# An antibody Fv against a polymerase nucleotidyl transferase domain-containing protein

The surface covered by this antibody consisted of a helix bearing acidic and hydrophobic side chains, together with neighboring loops. It belonged to a polymerase nucleotidyl transferase domain-containing protein, of which the sequence below may represent a single domain.

Target: MDKTDIERIRRDFEFLSDQVLAIVVYGSRAKDEETERSDIDVCIVAPNRDTSQIYKETLPLIYDIKIFELMPLYLKMKVIENHKIVYTSDLLEFYEYLYFFRKLWKDQKHRQKITKEEALHIFG

Starting Fv: VH: EVQLVQSGAEVKKPGASVKVSCKASGYTFTSFFMHWVRQAPGQGLEWIGYIYPQYSFTTYARKFQGRVTMTADTSTSTVYMELSSLRSEDTAVYYCARTSPNRRSIMAYWGQGTLVTVSS VL: DVQVTQSPSSLSASVGDRVTITCRSSQSSEDFFGKNYLSWYLHKPGKAPQLLIYEASKRASGVPDRFSGSGSGTDFTLTISSLQPEDFATYYCQQLNFMSQTFGQGTKVEIK

This is the structural model for those sequences.
């Protein structure tokens, strides 16, 4: 995905610029692995906004739109690991926000797993 | 109207802990970052850290890492800052501060301050 | 660690004077998009700090026009074009960095 594509997408989402922390492209388009028929996956990052209203306002657009705050953590990580920034109101705040989810993911990944036998003993 | 009302002055001995509260009103509590800043007598402002109540995300200044804990109680719209292993140099006025609507790292609204005195 | 140093540490001035305070950082405050994460605060004894300037040059809501900020990268200036009686206070710059925020040591503006 080149600068011309990013700028076109940015214009399509300009109506949200005062309402969101960031707008990013992720998935195959962000990895430069897209095919001609791939949908453009757009993630809206809006930690201080009514996500239902934002989602409704974006429904007429041609993009496959996700709201970052509504995604389960493992899907958030796919966005965090590979994305291209279309817009951000504050790059530092955006990276700090993503960092917290990276930290949360790392902690969850390292959590001790209870075995089937241990679970039966504890609850049973 | 945004209001931040902090708990009253505290006197503590070295080695103790203090927990200062900051009760928020006039806005959606979980949607805004809350910072803590202090000023020791004759000294400048010092940033301690912030909490984002919605997820309980915290960031602490390196100087305070390991001694400070920030928590939020959404049912009472209150943020707490607990500082442990107190020293005389922790004597200061402690402020909570909320961000502006459009900049979560910029402290636009401040509590009245809480004096914490650490004396032997 | 980022060091933020203000100059001067104190100054004496009269009502109506033009006052200039500088802030220098050991690390640039400018991000990839050219935004400078540098703010200025005013603090009077017994009162909470007050935000004056953010992003190096933008005035906060309700801040009088006599306050202006300038600079980029590592060097920044707060200017008070005509000092008023309520402006005698201590002024702090603050730089934001990844997961950290640093205040300068402050500049006390006193009545001459």
């Amino acid at each position: 995905m080149d600068k011309t594509d990013i700028e076109r997408i940015r214009r399509d989402f300009e109506f949200l610029s005062d309402q969101v922390l960031a707008i990013v492209v992720y998935g195959s388009r962000a990895k430069d692995e897209e095919t001609e028929r791939s949908d453009i996956d757009v993630c809206i990052v809006a930690p201080n906004r009514d996500t239902s209203q934002i989602y409704k306002e974006t429904l007429p657009l041609i993009y496959d739109i996700k709201i970052f705050e509504l995604m389960p953590l493992y899907l958030k990580m796919k966005v965090i690991e590979n994305h291209k920034i279309v817009y951000t109101s504050d790059l530092l705040e955006f990276y700090e926000y993503l960092y917290f989810f990276r930290k949360l993911w790392k902690d969850q990944k390292h959590r001790q797993k209870i075995t089937k036998e241990e679970a039966l003993h504890i609850f049973g | 109207e945004v209001q931040l009302v902090q708990s009253g002055a505290e006197v503590k001995k070295p080695g103790a802990s203090v927990k200062v509260s900051c009760k928020a009103s006039g806005y959606t509590f979980t949607s805004f970052f809350m910072h803590w800043v202090r000023q020791a007598p004759g000294q400048g402002l010092e940033w301690i850290g912030y909490i984002y109540p919605q997820y309980s995300f915290t960031t602490y200044a390196r100087k305070f890492q390991g001694r400070v804990t920030m928590t939020a109680d959404t049912s009472t719209s209150t943020v707490y800052m607990e500082l442990s292993s107190l020293r005389s140099e922790d004597t200061a006025v402690y402020y909570c501060a909320r961000t502006s609507p459009n900049r979560r790292s910029i402290m636009a609204y401040w509590g009245q301050g809480t004096l914490v005195t650490v004396s032997s | 660690d980022v060091q933020v140093t203000q100059s001067p540490s104190s100054l004496s001035a009269s009502v109506g004077d033009r006052v200039t305070i500088t802030c220098r950082s050991s690390q640039s405050s400018e991000d990839f998009f050219g935004k400078n994460y540098l703010s200025w605060y005013l603090h009077k004894p017994g009162k909470a700090p007050q935000l004056l300037i953010y992003e190096a040059s933008k005035r906060a809501s309700g801040v009088p026009d006599r306050f202006s900020g300038s600079g980029s990268g590592t060097d920044f200036t707060l200017t008070i074009s005509s000092l008023q009686p309520e402006d005698f206070a201590t002024y702090y710059c603050q730089q934001l960095n990844f997961m950290s925020q640093t205040f300068g040591q402050g500049t006390k503006v006193e009545i001459k």

All structures and binding effects described here were computed, and experiments would be needed to confirm them. Antibody residues carry the prefix H: (heavy chain) or L: (light chain), while target residues have none. Numbering runs sequentially along each chain and follows no antibody scheme.

In the starting model, the light chain covered D90, L91 and L92 and followed the helix to F100. The heavy chain met N48, E93 and the aromatic residues Y97, F100 and F101, and both chains reached E96. Each candidate was compared with the working design, the best variant up to that point.

## The helix at E96 and the loop at N48

The first candidate carried L:Q101R, and predicted affinity rose. The glutamine in CDR-L3 had made no lasting contact with the target, whereas arginine formed a salt bridge with E96. A longer, positively charged side chain probably suited this acidic site. The mutation entered the working design.

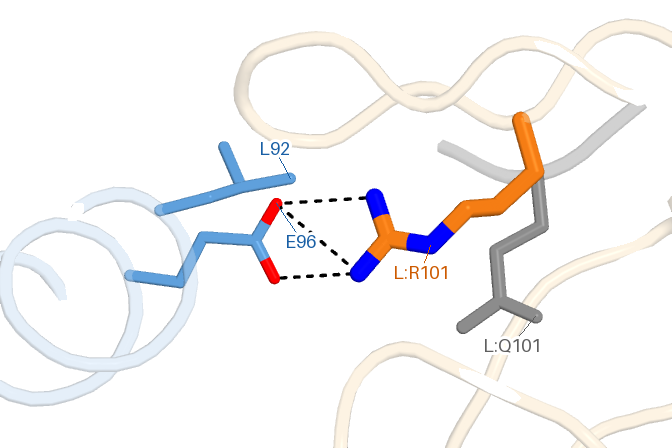
L:Q101R is shown near L92 and E96, with the old side chain in gray, the new one in orange and target residues in blue. Each close-up shows one of several predicted models, with close polar atoms joined by dashes; the text follows the consensus of the predictions, so the two can differ.

H:S31H, in CDR-H1, left predicted affinity about the same. Serine and histidine both rested against N48 and hydrogen-bonded to it through their backbone, an interaction that needs no particular side chain. Serine was retained.

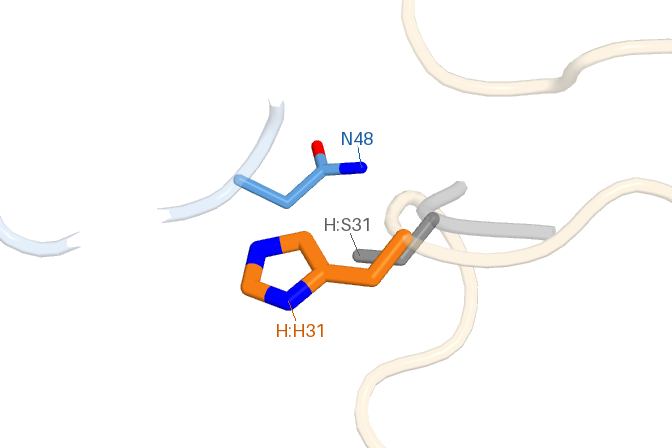
H:S31H is shown beside target residue N48.

With L:M99F in CDR-L3, predicted affinity was essentially unchanged. Phenylalanine reproduced methionine's backbone hydrogen bond to E96 and its packing against E96, Y99 and F100, so either hydrophobic residue appeared adequate. Elsewhere, H:F32 and H:R104 gained contacts with N48, without evident net benefit. The working design kept methionine.

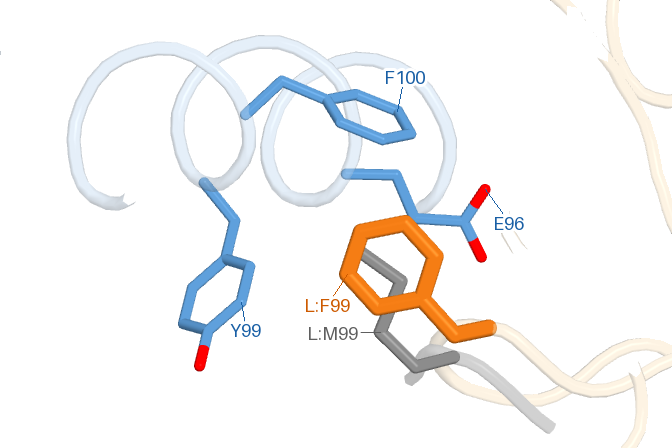
L:M99F is shown with target residues E96, Y99 and F100.

H:Y50A lowered predicted affinity. This CDR-H2 tyrosine had hydrogen-bonded to E96 while lying against F100, and alanine did neither. The loss suggested that a ring with a polar tip suited a place where acidic and aromatic residues adjoined. H:F32 gained a contact with N48, but the candidate was set aside.

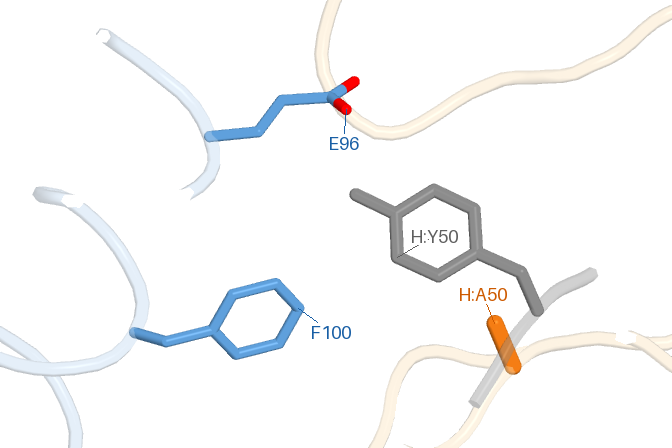
H:Y50A is shown with target residues E96 and F100.

## The flanking loops and the aromatic patch

For H:S31Q + L:Y37I, predicted affinity fell. In CDR-L1, L:Y37 had packed against D90 and L92 and formed hydrogen bonds to D90 and the backbone of L91 and L92. Isoleucine, shorter and without a hydroxyl, maintained none of these. Meanwhile, H:Q31 touched P47 in place of N48, H:F32 met N48, and the H:S105 backbone bonded to E93. Losing the tyrosine was a plausible cause, although the two effects could not be separated. Neither mutation was kept.

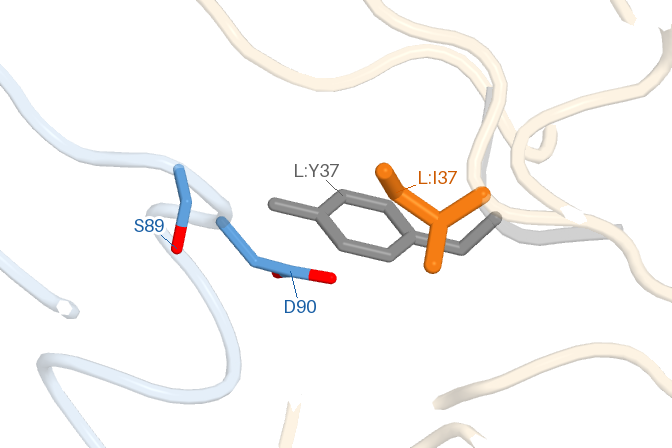
L:Y37I is shown near target residues S89 and D90, with the old binder superimposed on the new pose.

H:F33Y, which added a hydroxyl to a CDR-H1 ring, raised predicted affinity. Phenylalanine had only grazed F100, and tyrosine only grazed Y97, so the contacts did not explain the gain. The mutation joined L:Q101R in the working design.

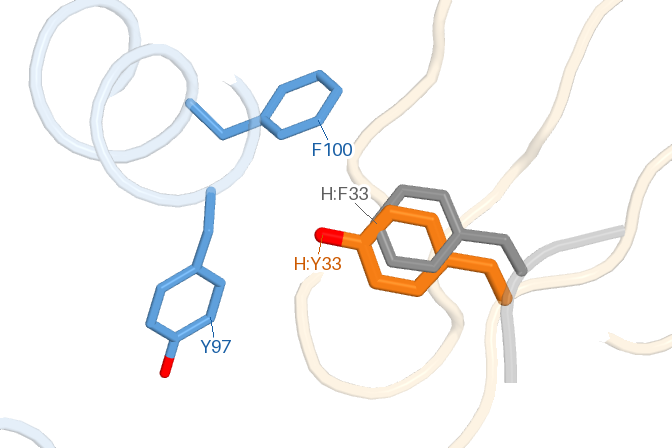
H:F33Y is shown with target residues Y97 and F100.

The candidate H:S31R + H:S105D showed a steep fall in predicted affinity. H:R31 stayed against N48 and bonded to the backbone of R49, but lost serine's hydrogen bonds to N48. In CDR-H3, H:S105 had hydrogen-bonded to D90, whereas aspartate merely brushed D90 and E93. The antibody also shifted on the target. Placing a carboxylate near two others may have been costly, though the arginine could have contributed as well. Both serines stayed.

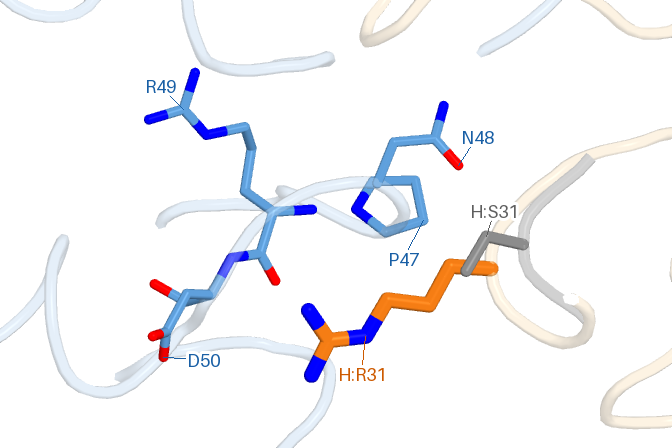
H:S31R is shown along target residues P47, N48, R49 and D50.

When H:T59A + L:Y37H was introduced, predicted affinity dropped. Threonine and alanine at the CDR-H2 position each made only glancing contact with F100. L:H37 still touched L92 but lost the tyrosine's hydrogen bonds and its packing against D90, while L:F33 gained a contact with I85. The result again suggested that tyrosine's reach and hydroxyl mattered, although a cost from H:T59A could not be excluded. The pair was discarded.

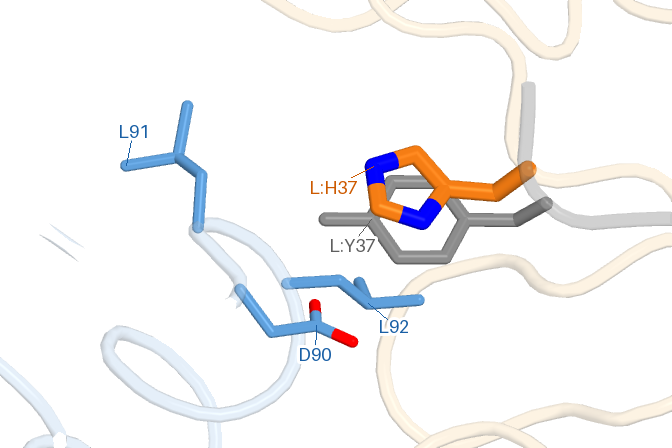
L:Y37H is shown with target residues D90, L91 and L92.

## The helix glutamates

L:R101H reduced predicted affinity sharply. Arginine had supplied a salt bridge to E96, which histidine, shorter and mostly uncharged at neutral pH, would be poorly equipped to replace. This remained an inference, because the candidate could not be placed reliably on the target. Arginine remained in the working design.

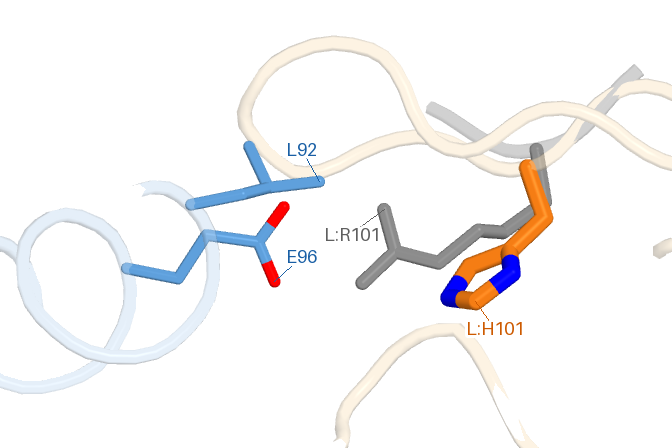
L:R101H is shown near target residues L92 and E96, with the variant superimposed on the earlier design's pose.

With H:R104P in CDR-H3, predicted affinity fell. Arginine had bonded to the backbone of P47 and engaged E93 through packing, a salt bridge and a backbone hydrogen bond. Proline preserved only the packing against E93, while L:F32 gained a contact with L91. Proline lacks an amide hydrogen and restricts loop geometry, so the cost may have arisen in the backbone. The mutation was not adopted.

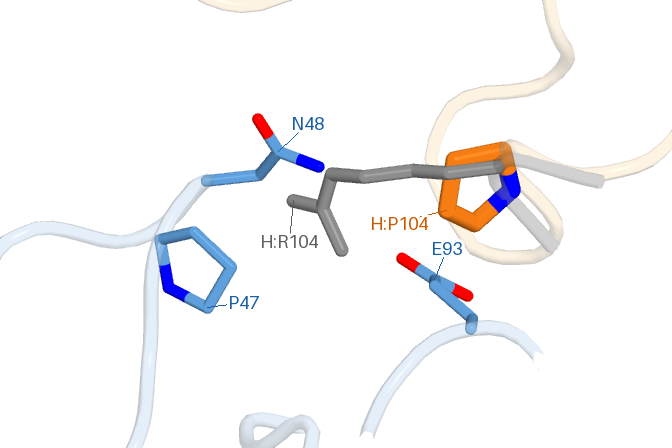
H:R104P is shown with target residues P47, N48 and E93.

## The hydrophobic surface around F100

H:F57L brought a fall in predicted affinity. The CDR-H2 phenylalanine had spanned F100, F101 and L104, but leucine reached only F100, and L:M99 lost its own contact with that residue. Hydrophobicity alone seemed insufficient where a broad ring could cover several side chains. Phenylalanine was retained.

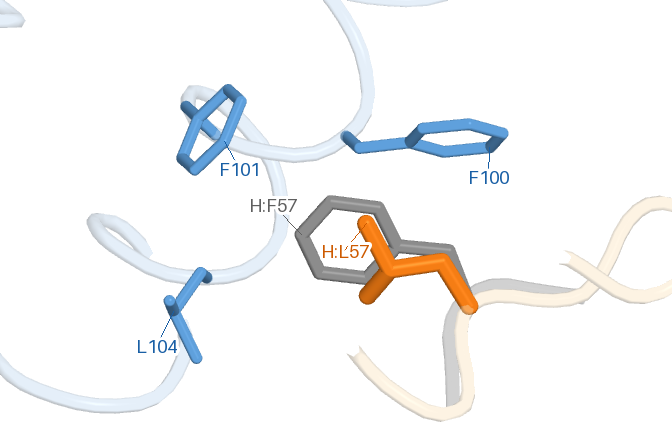
H:F57L is shown with target residues F100, F101 and L104.

For H:F57T + L:L96F, predicted affinity fell far below that of the working design. Threonine touched F100 and L104 but missed F101. In CDR-L3, the new phenylalanine kept leucine's contact with L92 and extended to E93 and E96. H:Y33 and H:Y52 gained packing against F100, as did H:Y55 against L104. However, the H:R104 salt bridge to E93, the H:S105 bond to D90 and the L:M99 contact with F100 disappeared. The added packing apparently could not offset these losses. Neither mutation was tested alone, and neither was carried forward.

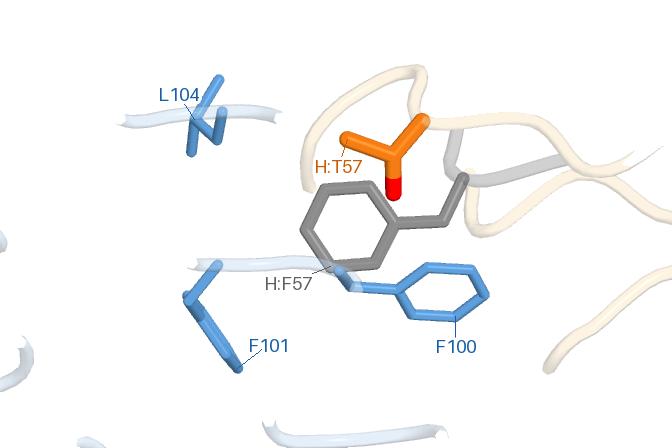
H:F57T is shown with target residues F100, F101 and L104.

## The P47 to D50 loop and its surroundings

H:S31L made no appreciable difference to predicted affinity. Leucine gave up serine's side-chain hydrogen bond to N48 but preserved the backbone bond and packing, and H:Y52 gained a bond to the backbone of P47. The serine hydroxyl therefore seemed dispensable. The working design stayed as it was.

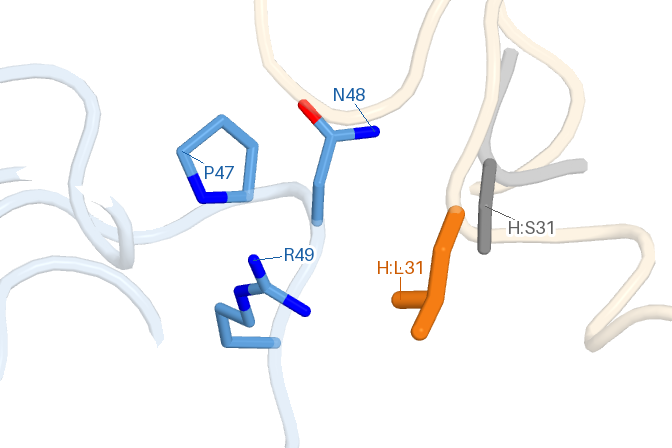
H:S31L is shown beside target residues P47, N48 and R49.

With H:S31H + H:R104G, predicted affinity rose. Histidine lost the side-chain bond to N48, kept the backbone bond and lay against both N48 and R49. Glycine surrendered arginine's bond to P47 and its salt bridge and packing with E93, but retained the backbone bond to E93 that proline had lost. Elsewhere, H:Y33 met E93, H:N102 met V20 and H:Y52 bonded to the P47 backbone, while L:Y37 stopped packing against D90.

Glycine may have let CDR-H3 settle differently while preserving its backbone interaction. It was never tested alone, however, and H:S31H had been neutral only in an earlier background, so the gain belonged to the pair. Both entered the working design.

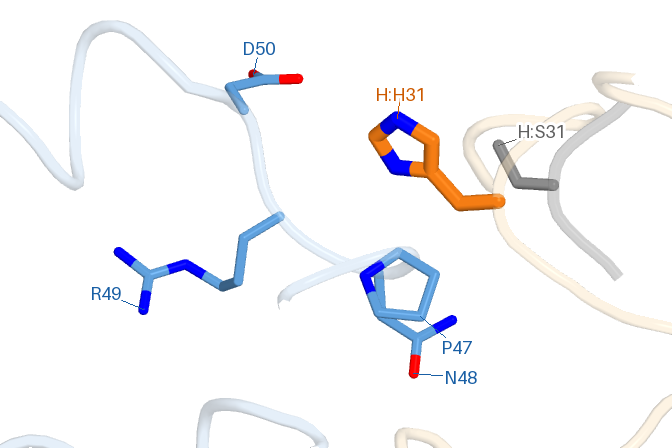
H:S31H is shown along target residues P47, N48, R49 and D50.

## The complete interface

The best design overall carried L:Q101R + H:F33Y + H:S31H + H:R104G. Its predicted affinity stood far above that of the start, and its interface was modelled with confidence.

Final Fv: VH: EVQLVQSGAEVKKPGASVKVSCKASGYTFTHFYMHWVRQAPGQGLEWIGYIYPQYSFTTYARKFQGRVTMTADTSTSTVYMELSSLRSEDTAVYYCARTSPNRGSIMAYWGQGTLVTVSS VL: DVQVTQSPSSLSASVGDRVTITCRSSQSSEDFFGKNYLSWYLHKPGKAPQLLIYEASKRASGVPDRFSGSGSGTDFTLTISSLQPEDFATYYCQQLNFMSRTFGQGTKVEIK

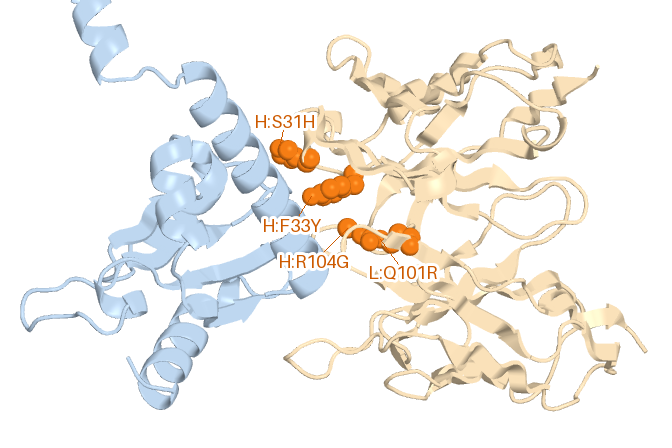
The final complex is shown with the target in pale blue, the binder in pale orange and the side chains that differ from the start as orange spheres.

The predictions favored a binder that met E96 with a long, positive side chain at L:101, a tyrosine at H:50 and the backbone of L:99. Hydrophobic cover came from an aromatic ring at H:57 over F100 and F101, and from methionine or phenylalanine at L:99. L:F98 also lay along the helix, though it was never varied. Tyrosine was preferred to phenylalanine at H:33.

Around D90, the predictions favored hydrogen-bonding hydroxyls from L:Y37 and H:S105, although that evidence came from paired mutations. At H:31 and H:104, backbone bonds to N48 and E93 appeared to matter more than the original side chains, and histidine with glycine was the best combination tried.

The changes to avoid, as modelled, were alanine at H:50, leucine at H:57, histidine at L:101 and proline at H:104. Paired mutations cautioned more tentatively against replacing L:Y37, enlarging L:L96 or adding negative charge beside D90 and E93.